The chemical problem here is a surface that wants two things at once. The target is a DUF1450 domain-containing protein from Bacillaceae. Its binding site pairs a helix, where greasy Leu10, Ile11 and Leu14 sit among Arg13, Asn15 and Asp18, with a strand running from Val30 to Thr34 whose backbone can hydrogen-bond. Glu25 adds negative charge nearby. A binder has to cover the grease without stranding the polar groups. The structures and binding outcomes below are all computed predictions; nothing here has been measured.

The target sequence: MRVNRIECCLINRLNGSDELLSSLEEKENVRIETFNCIGNCLICSTKFHTILNGNRYVADTPDELKKLIVSNL

The binder is a nanobody, numbered straight along the chain rather than by an antibody scheme. The starting sequence, and so the first parent: QVQLQESGGGLVQAGGSLRLSCTTSGLTSLIDAVSWFRQAPGEEREFVGAIIVSDGYADYADSVKGRFTISRDNAKNTFYLQMNSLKTEDTAVYYCAAVIIDRSRRDRLYYYWGQGTQVTVSS

Co-folded model of the target and the binder:
């Protein structure tokens, strides 16, 4: 059984991704790790992003990011 | 336990500036970030910006980027929100929050809120 590992940055969570991440934890084998930065500082300032199982996903909104994450679990 | 108190709100004309203050007390060494939020009547609370306590990195919502700046005093007990080029749509109650990451509870975020301070921008 696989645990899906999601790395995210704190400011993205405060700006709106916290709600999406909380909803994913309810579903299954998801572990969230929160950092000050997960790399690519230019993207951190303009977009929402996570690293899911070592792969970076980027979107303009939390809802778009959620769709990407769900499609790749 | 962390306590926060906002001050500095008031009435200002569009294009003007205002500086809000957020004074923290209690177990302040546990704070990971200080964040500003705002809420207009009938709207959901909206993220304004945050500063990471450990390194001073700050970032902002797109609607205020370039106009608002978060800073911290030398004593590290007070955080400021400098608001420039104010617009009528910036009218809201502004809240500061201390944010703590609970590493023992799956990185759950806990928020400690101030009471809010009203900012009114007139045309």

The first variant is D59E + L109I + Y111M. In the parent, Asp59 (CDR2) lies against the target's Ile11 and Ser45. In CDR3, Leu109 covers the target's Leu10, Arg13 and Asp18, while Tyr111 covers its Leu14. The predicted effect is negative, so the parent stays. The model can't place this variant reliably, so the new contacts are unknown. One possible reason is that Met111 gives up an aromatic ring over Leu14, but the three substitutions can't be separated.

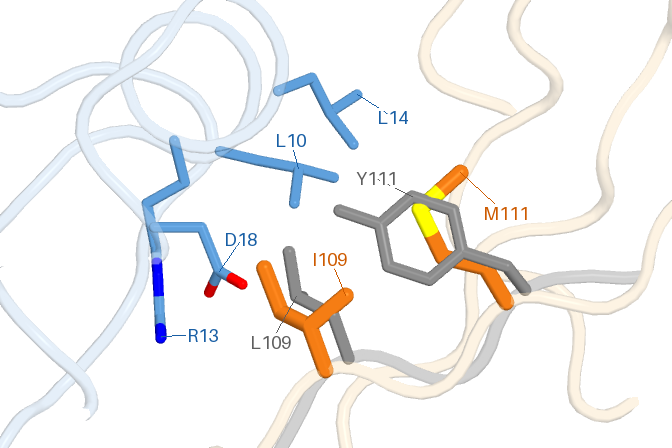
L109I and Y111M near the target's Leu10, Arg13, Leu14 and Asp18; old side chains are gray, new ones orange and target residues blue. Dashes in these pictures mark polar contacts in a single prediction; the text goes by what most predictions agree on, which may be fewer bonds.

Next, D32W + D59L + D107W. Asp32 (CDR1) only grazes the target's Leu10, and Asp59 sits as before. Asp107 (CDR3) does far more: its backbone hydrogen-bonds to the target's Arg13, and its side chain hydrogen-bonds to Thr34 and lies against Glu33. By the model, this variant is much less likely to bind, and it isn't kept. Its pose is too uncertain to read contacts from. Trp107 can't replace a carboxylate's hydrogen bonds, which is a plausible part of the loss.

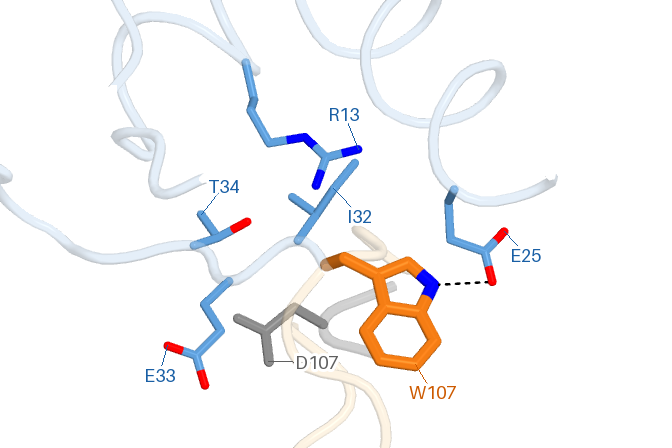
D107W beside the target's Arg13, Glu25, Ile32, Glu33 and Thr34.

From the same parent comes S54R + D59E + V99I. Ser54 (CDR2) hydrogen-bonds to the target's Asn36, Asp59 touches Ile11 and Ser45, and Val99 (CDR3) rests on Leu14. The predicted effect is close to neutral, and the parent carries on. Glu59 and Ile99 keep the old contacts, but Arg54 has only a marginal touch on Asn36. Ile52 gains contact with Asn36, while Arg106 loses its bond to the backbone of Val30. The likely reading is that small gains and losses cancel.

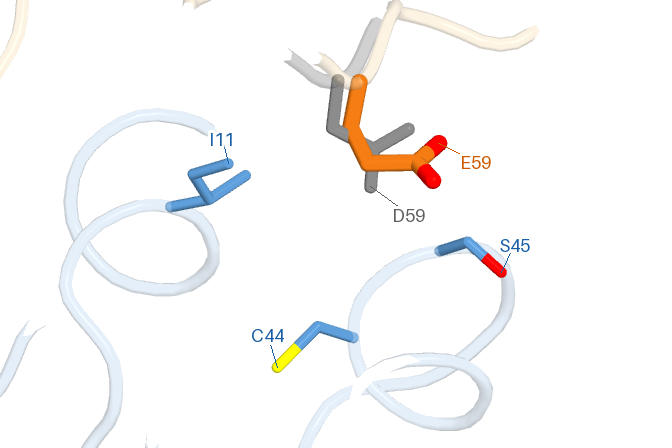
D59E beside the target's Ile11, Cys44 and Ser45.

V53T is a single substitution in CDR2, at a residue with no steady contact to the target. The model sees essentially no change, and the parent is kept. Thr53 doesn't reach the target either, which probably explains the indifference.

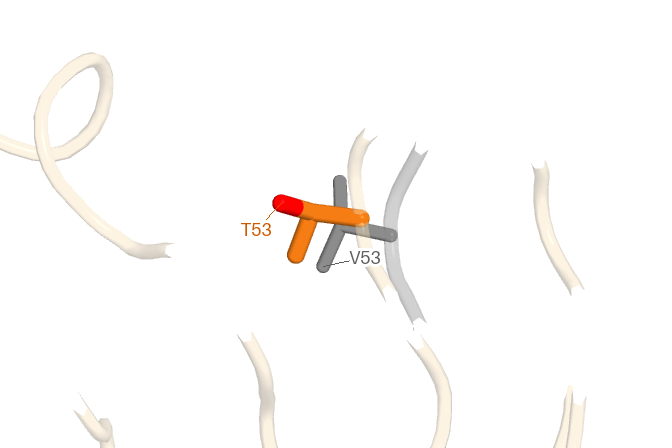
V53T, with no target residue close enough to be drawn.

I52L + V99N + I101A works on three greasy side chains. Ile52 (CDR2) covers the target's Leu10 and Ile11, Val99 covers Leu14, and Ile101 (CDR3) covers Leu10 and Thr34. The predicted effect is strongly negative, leaving the parent in place. No trustworthy pose comes back. Asn99 is polar and Ala101 is small, so lost greasy contact is a reasonable suspicion, with the shares unknown.

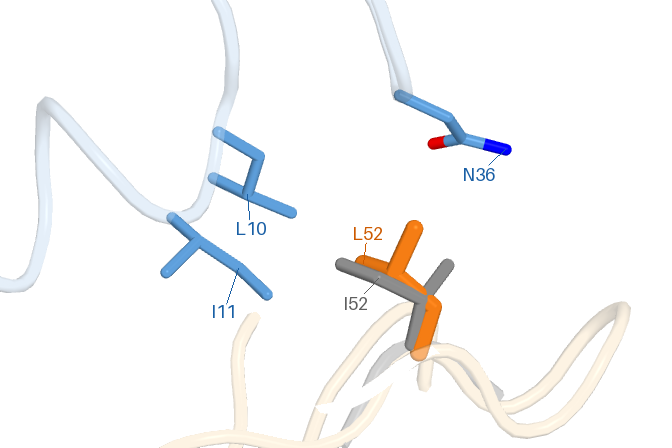
I52L, laid onto the earlier design's pose, near the target's Leu10, Ile11 and Asn36.

Y57N tests one residue alone. Tyr57 (CDR2) lies against the target's Ile11. Predicted binding hardly moves, and the parent again stands. Asn57 has no steady contact, and Arg106 also loses its bond to Val30's backbone. The contacts alone would suggest a loss, so they don't explain this result; perhaps Tyr57's touch is worth little.

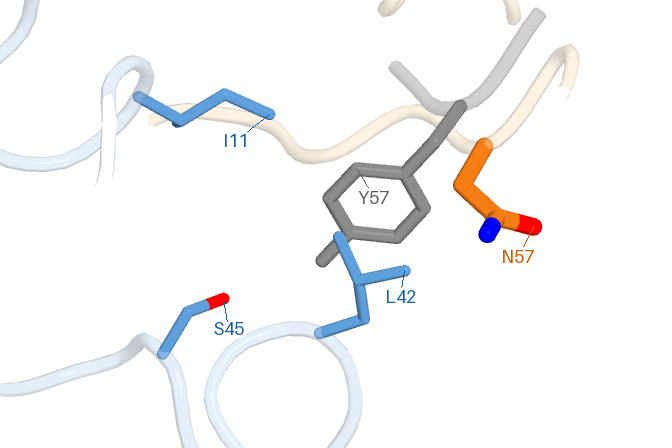
Y57N near the target's Ile11, Leu42 and Ser45.

The next variant is S35D + S54F + I101F. Ser35 (CDR1) just brushes the target's Leu14, Ser54 bonds to Asn36, and Ile101 covers Leu10 and Thr34. By the model, it is far less likely to bind, and the parent remains. The new arrangement is unresolved. Asp35 would bring charge near a greasy leucine and Phe54 can't hydrogen-bond through its side chain, so either could contribute.

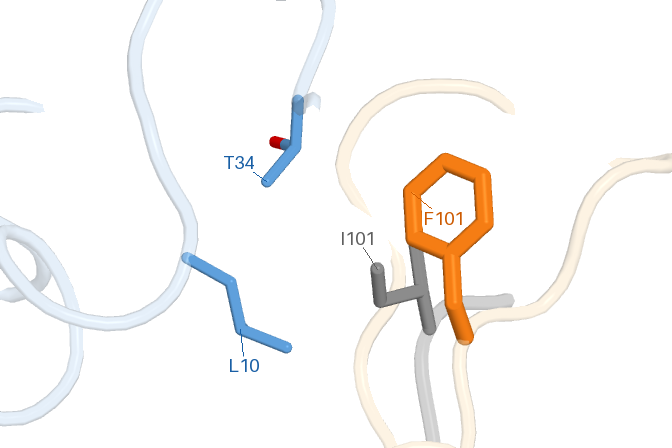
I101F, laid onto the earlier design's pose, near the target's Leu10 and Thr34.

D32S + I101V + L109F starts from that same parent, where Asp32 grazes the target's Leu10, Ile101 covers Leu10 and Thr34, and Leu109 covers Leu10, Arg13 and Asp18. The predicted effect is negative, and none of the three is carried forward. The pose is again unclear. Phe109 is bulkier and Val101 smaller than what they replace, so a poorer fit is possible.

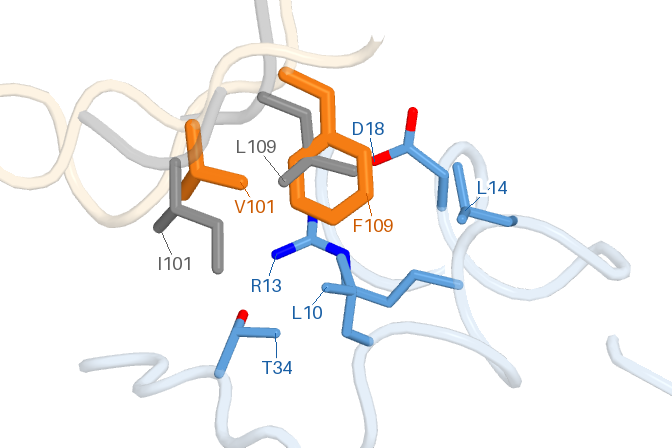
L109F and I101V near the target's Leu10, Arg13, Leu14, Asp18 and Thr34.

Now S54N + V99I + R106S. Ser54 bonds to the target's Asn36, Val99 rests on Leu14, and the side chain of Arg106 (CDR3) bonds to the backbone of Val30. The predicted effect is positive, and this variant becomes the parent. Asn54 and Ile99 keep their contacts, while Ser106 bonds to the backbone of Ile32 instead. Phe47 gains Ile11 and Ile52 gains Asn36, though Ile101 loses Thr34. A small polar residue at 106 seems to suit the strand, but the credit is shared.

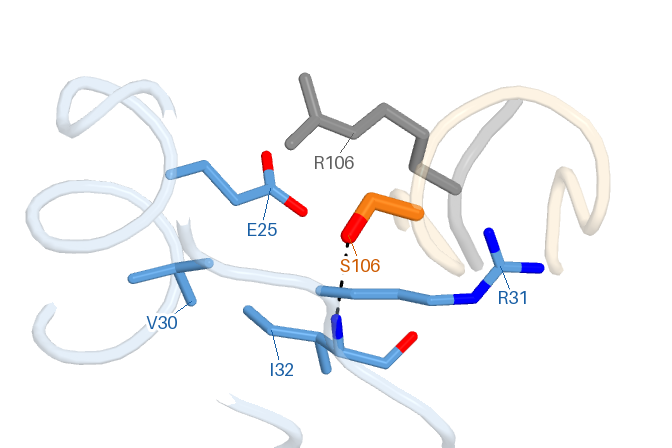
R106S beside the target's Glu25, Val30, Arg31 and Ile32.

S106N follows on the new parent, where Ser106 has that one bond to Ile32's backbone. Binding is more likely, by the model, and Asn106 is carried forward. Its side chain bonds to Glu25 and to the backbones of Val30 and Ile32, and also lies against Arg31. Ile101 regains Thr34. Here the substitution stands alone, so the gain is its own; an amide offers more hydrogen-bonding capacity than a hydroxyl.

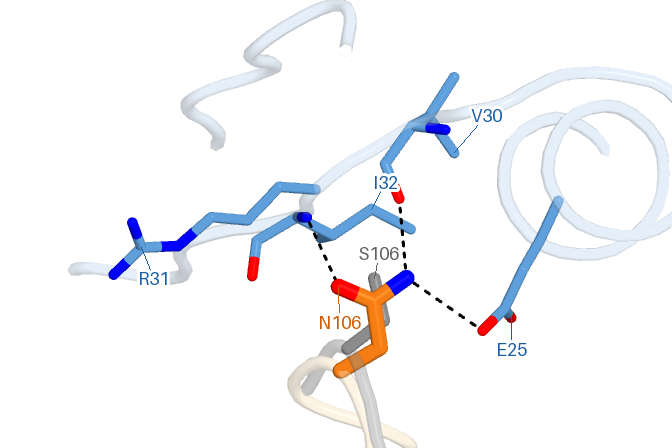
S106N beside the target's Glu25, Val30, Arg31 and Ile32.

Y57L + I99L + N106D comes next. Tyr57 touches the target's Ile11, Ile99 rests on Leu14, and Asn106 holds the network just described. The predicted effect is heavily negative, so the parent keeps Asn106. Leu57 shifts to Asn36 and Leu99 still covers Leu14, but Asp106 has only faint contacts and no hydrogen bonds. Repulsion between Asp106 and Glu25, both negative, is a likely contributor.

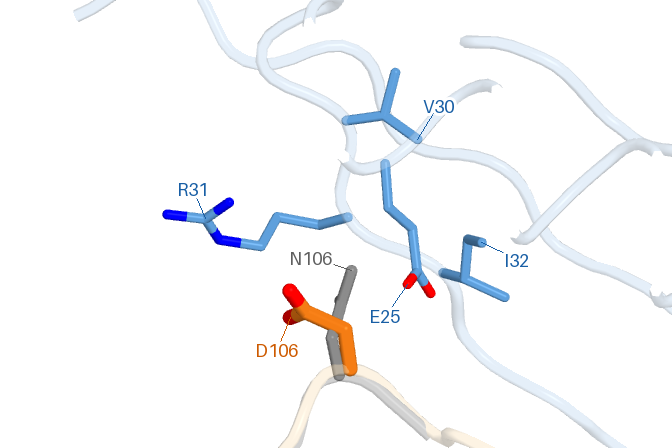
N106D beside the target's Glu25, Val30, Arg31 and Ile32.

S35G + I99V + Y111W returns position 99 to its original residue. Ser35 brushes the target's Leu14, Ile99 rests on it, and Tyr111 both covers it and bonds to Asp18. The predicted effect is positive, and all three substitutions enter the parent. Each residue keeps its contacts, and Ala33 now reaches Leu10 and Leu14. Against that, Arg108 loses a salt bridge with Glu25, Ile52 loses Leu10, and Asp107 loses packing on Thr34. Trp111's larger aromatic surface may help, but nothing isolates it here.

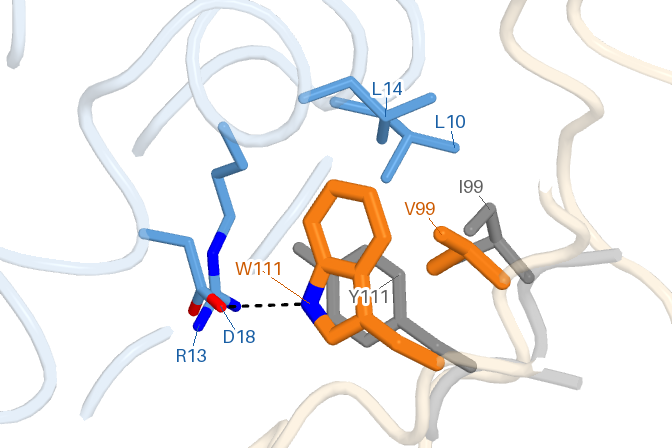
Y111W and I99V near the target's Leu10, Arg13, Leu14 and Asp18.

With that parent, I52V + R103H + L109I is tried. Ile52 touches the target's Ile11 and Asn36, the side chain of Arg103 (CDR3) bonds to Thr34's backbone, and Leu109 covers Arg13 and Asp18. This variant is less likely to bind, by the model, and is dropped. Val52 holds its contacts and adds Leu10, but His103 has no steady contact and Ile109 loses Asp18. The shorter His103 probably can't reach Thr34, though the blame can't be divided.

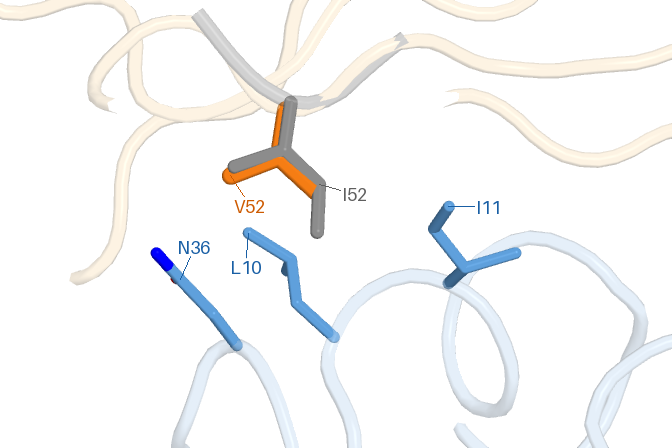
I52V near the target's Leu10, Ile11 and Asn36.

L109E changes just one residue, the leucine against the target's Arg13 and Asp18. The predicted effect is severely negative, and Leu109 stays. The model offers no dependable pose. Glu109 swaps grease for negative charge near Asp18, and any attraction to Arg13 evidently doesn't compensate.

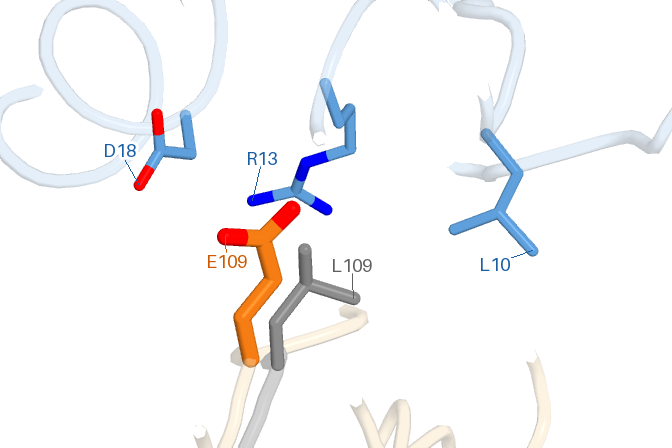
L109E near the target's Leu10, Arg13 and Asp18.

W111Q is another lone substitution, at the tryptophan that covers the target's Leu14 and bonds to Asp18. Predicted binding weakens, and Trp111 is retained. Gln111 keeps only a trace of contact with Leu14 and loses the Asp18 bond, while Leu109 picks up Leu10. The likely reason is the missing aromatic surface.

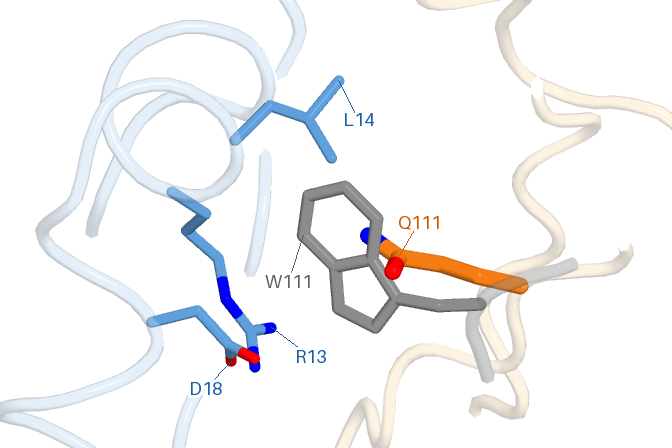
W111Q near the target's Arg13, Leu14 and Asp18.

Finally, L30S + N106R + W111Y. Leu30 (CDR1) has no steady target contact, Asn106 holds its network around the target's Glu25 and strand, and Trp111 covers Leu14 and bonds to Asp18. The model puts this variant far below the parent, which is unchanged. Tyr111 keeps both contacts. Arg106 still bonds to the backbones of Glu25 and Val30, but loses Ile32's backbone and the bond to Glu25's side chain. Arg106 may fit less well than the compact amide, yet the contacts don't fully account for so large a drop.

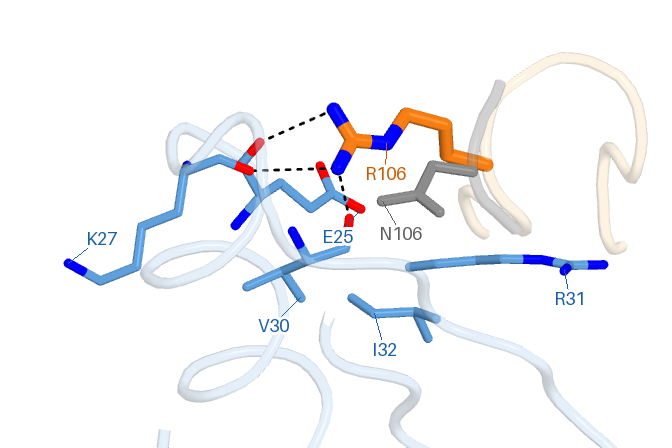
N106R beside the target's Glu25, Lys27, Val30, Arg31 and Ile32.

The overall best is therefore the parent that came out of S35G + I99V + Y111W. Against the start it carries S35G, S54N, R106N and Y111W. It is predicted to bind far better than the start, with moderate confidence in its interface: QVQLQESGGGLVQAGGSLRLSCTTSGLTSLIDAVGWFRQAPGEEREFVGAIIVNDGYADYADSVKGRFTISRDNAKNTFYLQMNSLKTEDTAVYYCAAVIIDRSRNDRLYWYWGQGTQVTVSS

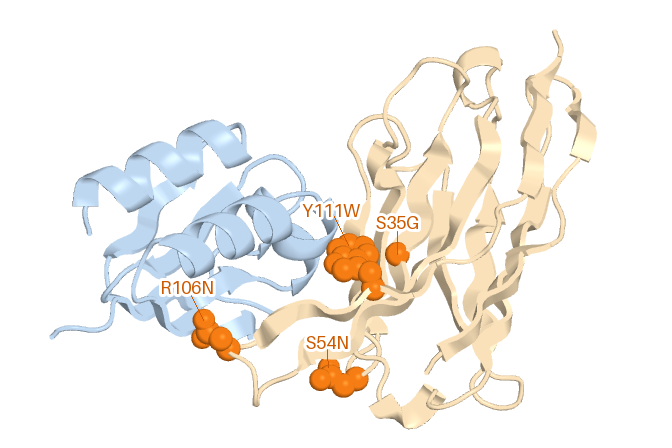
The whole final complex, with the target pale blue, the binder pale orange and the side chains that differ from the start shown as orange spheres.

What does this target want from a binder? The predictions favor a greasy patch over its helix, edged by well-placed polar groups.

Position 106 has the clearest lesson: a compact, neutral, hydrogen-bonding side chain facing Glu25 and the strand. Asn beats Ser in a direct comparison, while Asp and Arg appear only in losing combinations.

Position 109 favors Leu. Glu fails alone, and Ile and Phe appear only in weaker combinations. Position 111 favors a large aromatic that covers Leu14 and bonds to Asp18. Trp clearly beats Gln, but Trp over Tyr is unproven, since they are never compared alone.

Position 99 accepts Val or Ile against Leu14. Ile at 52 and 101 is the safe choice, though their replacements were never tested alone. The same doubt applies to keeping Asp107 and Arg103 for their bonds to Thr34, and to Asn54 for its bond to Asn36.

Positions 53 and 57 look more forgiving: V53T and Y57N each change little. Above all, avoid putting negative charge at 109, and be wary of it at 106, beside Glu25.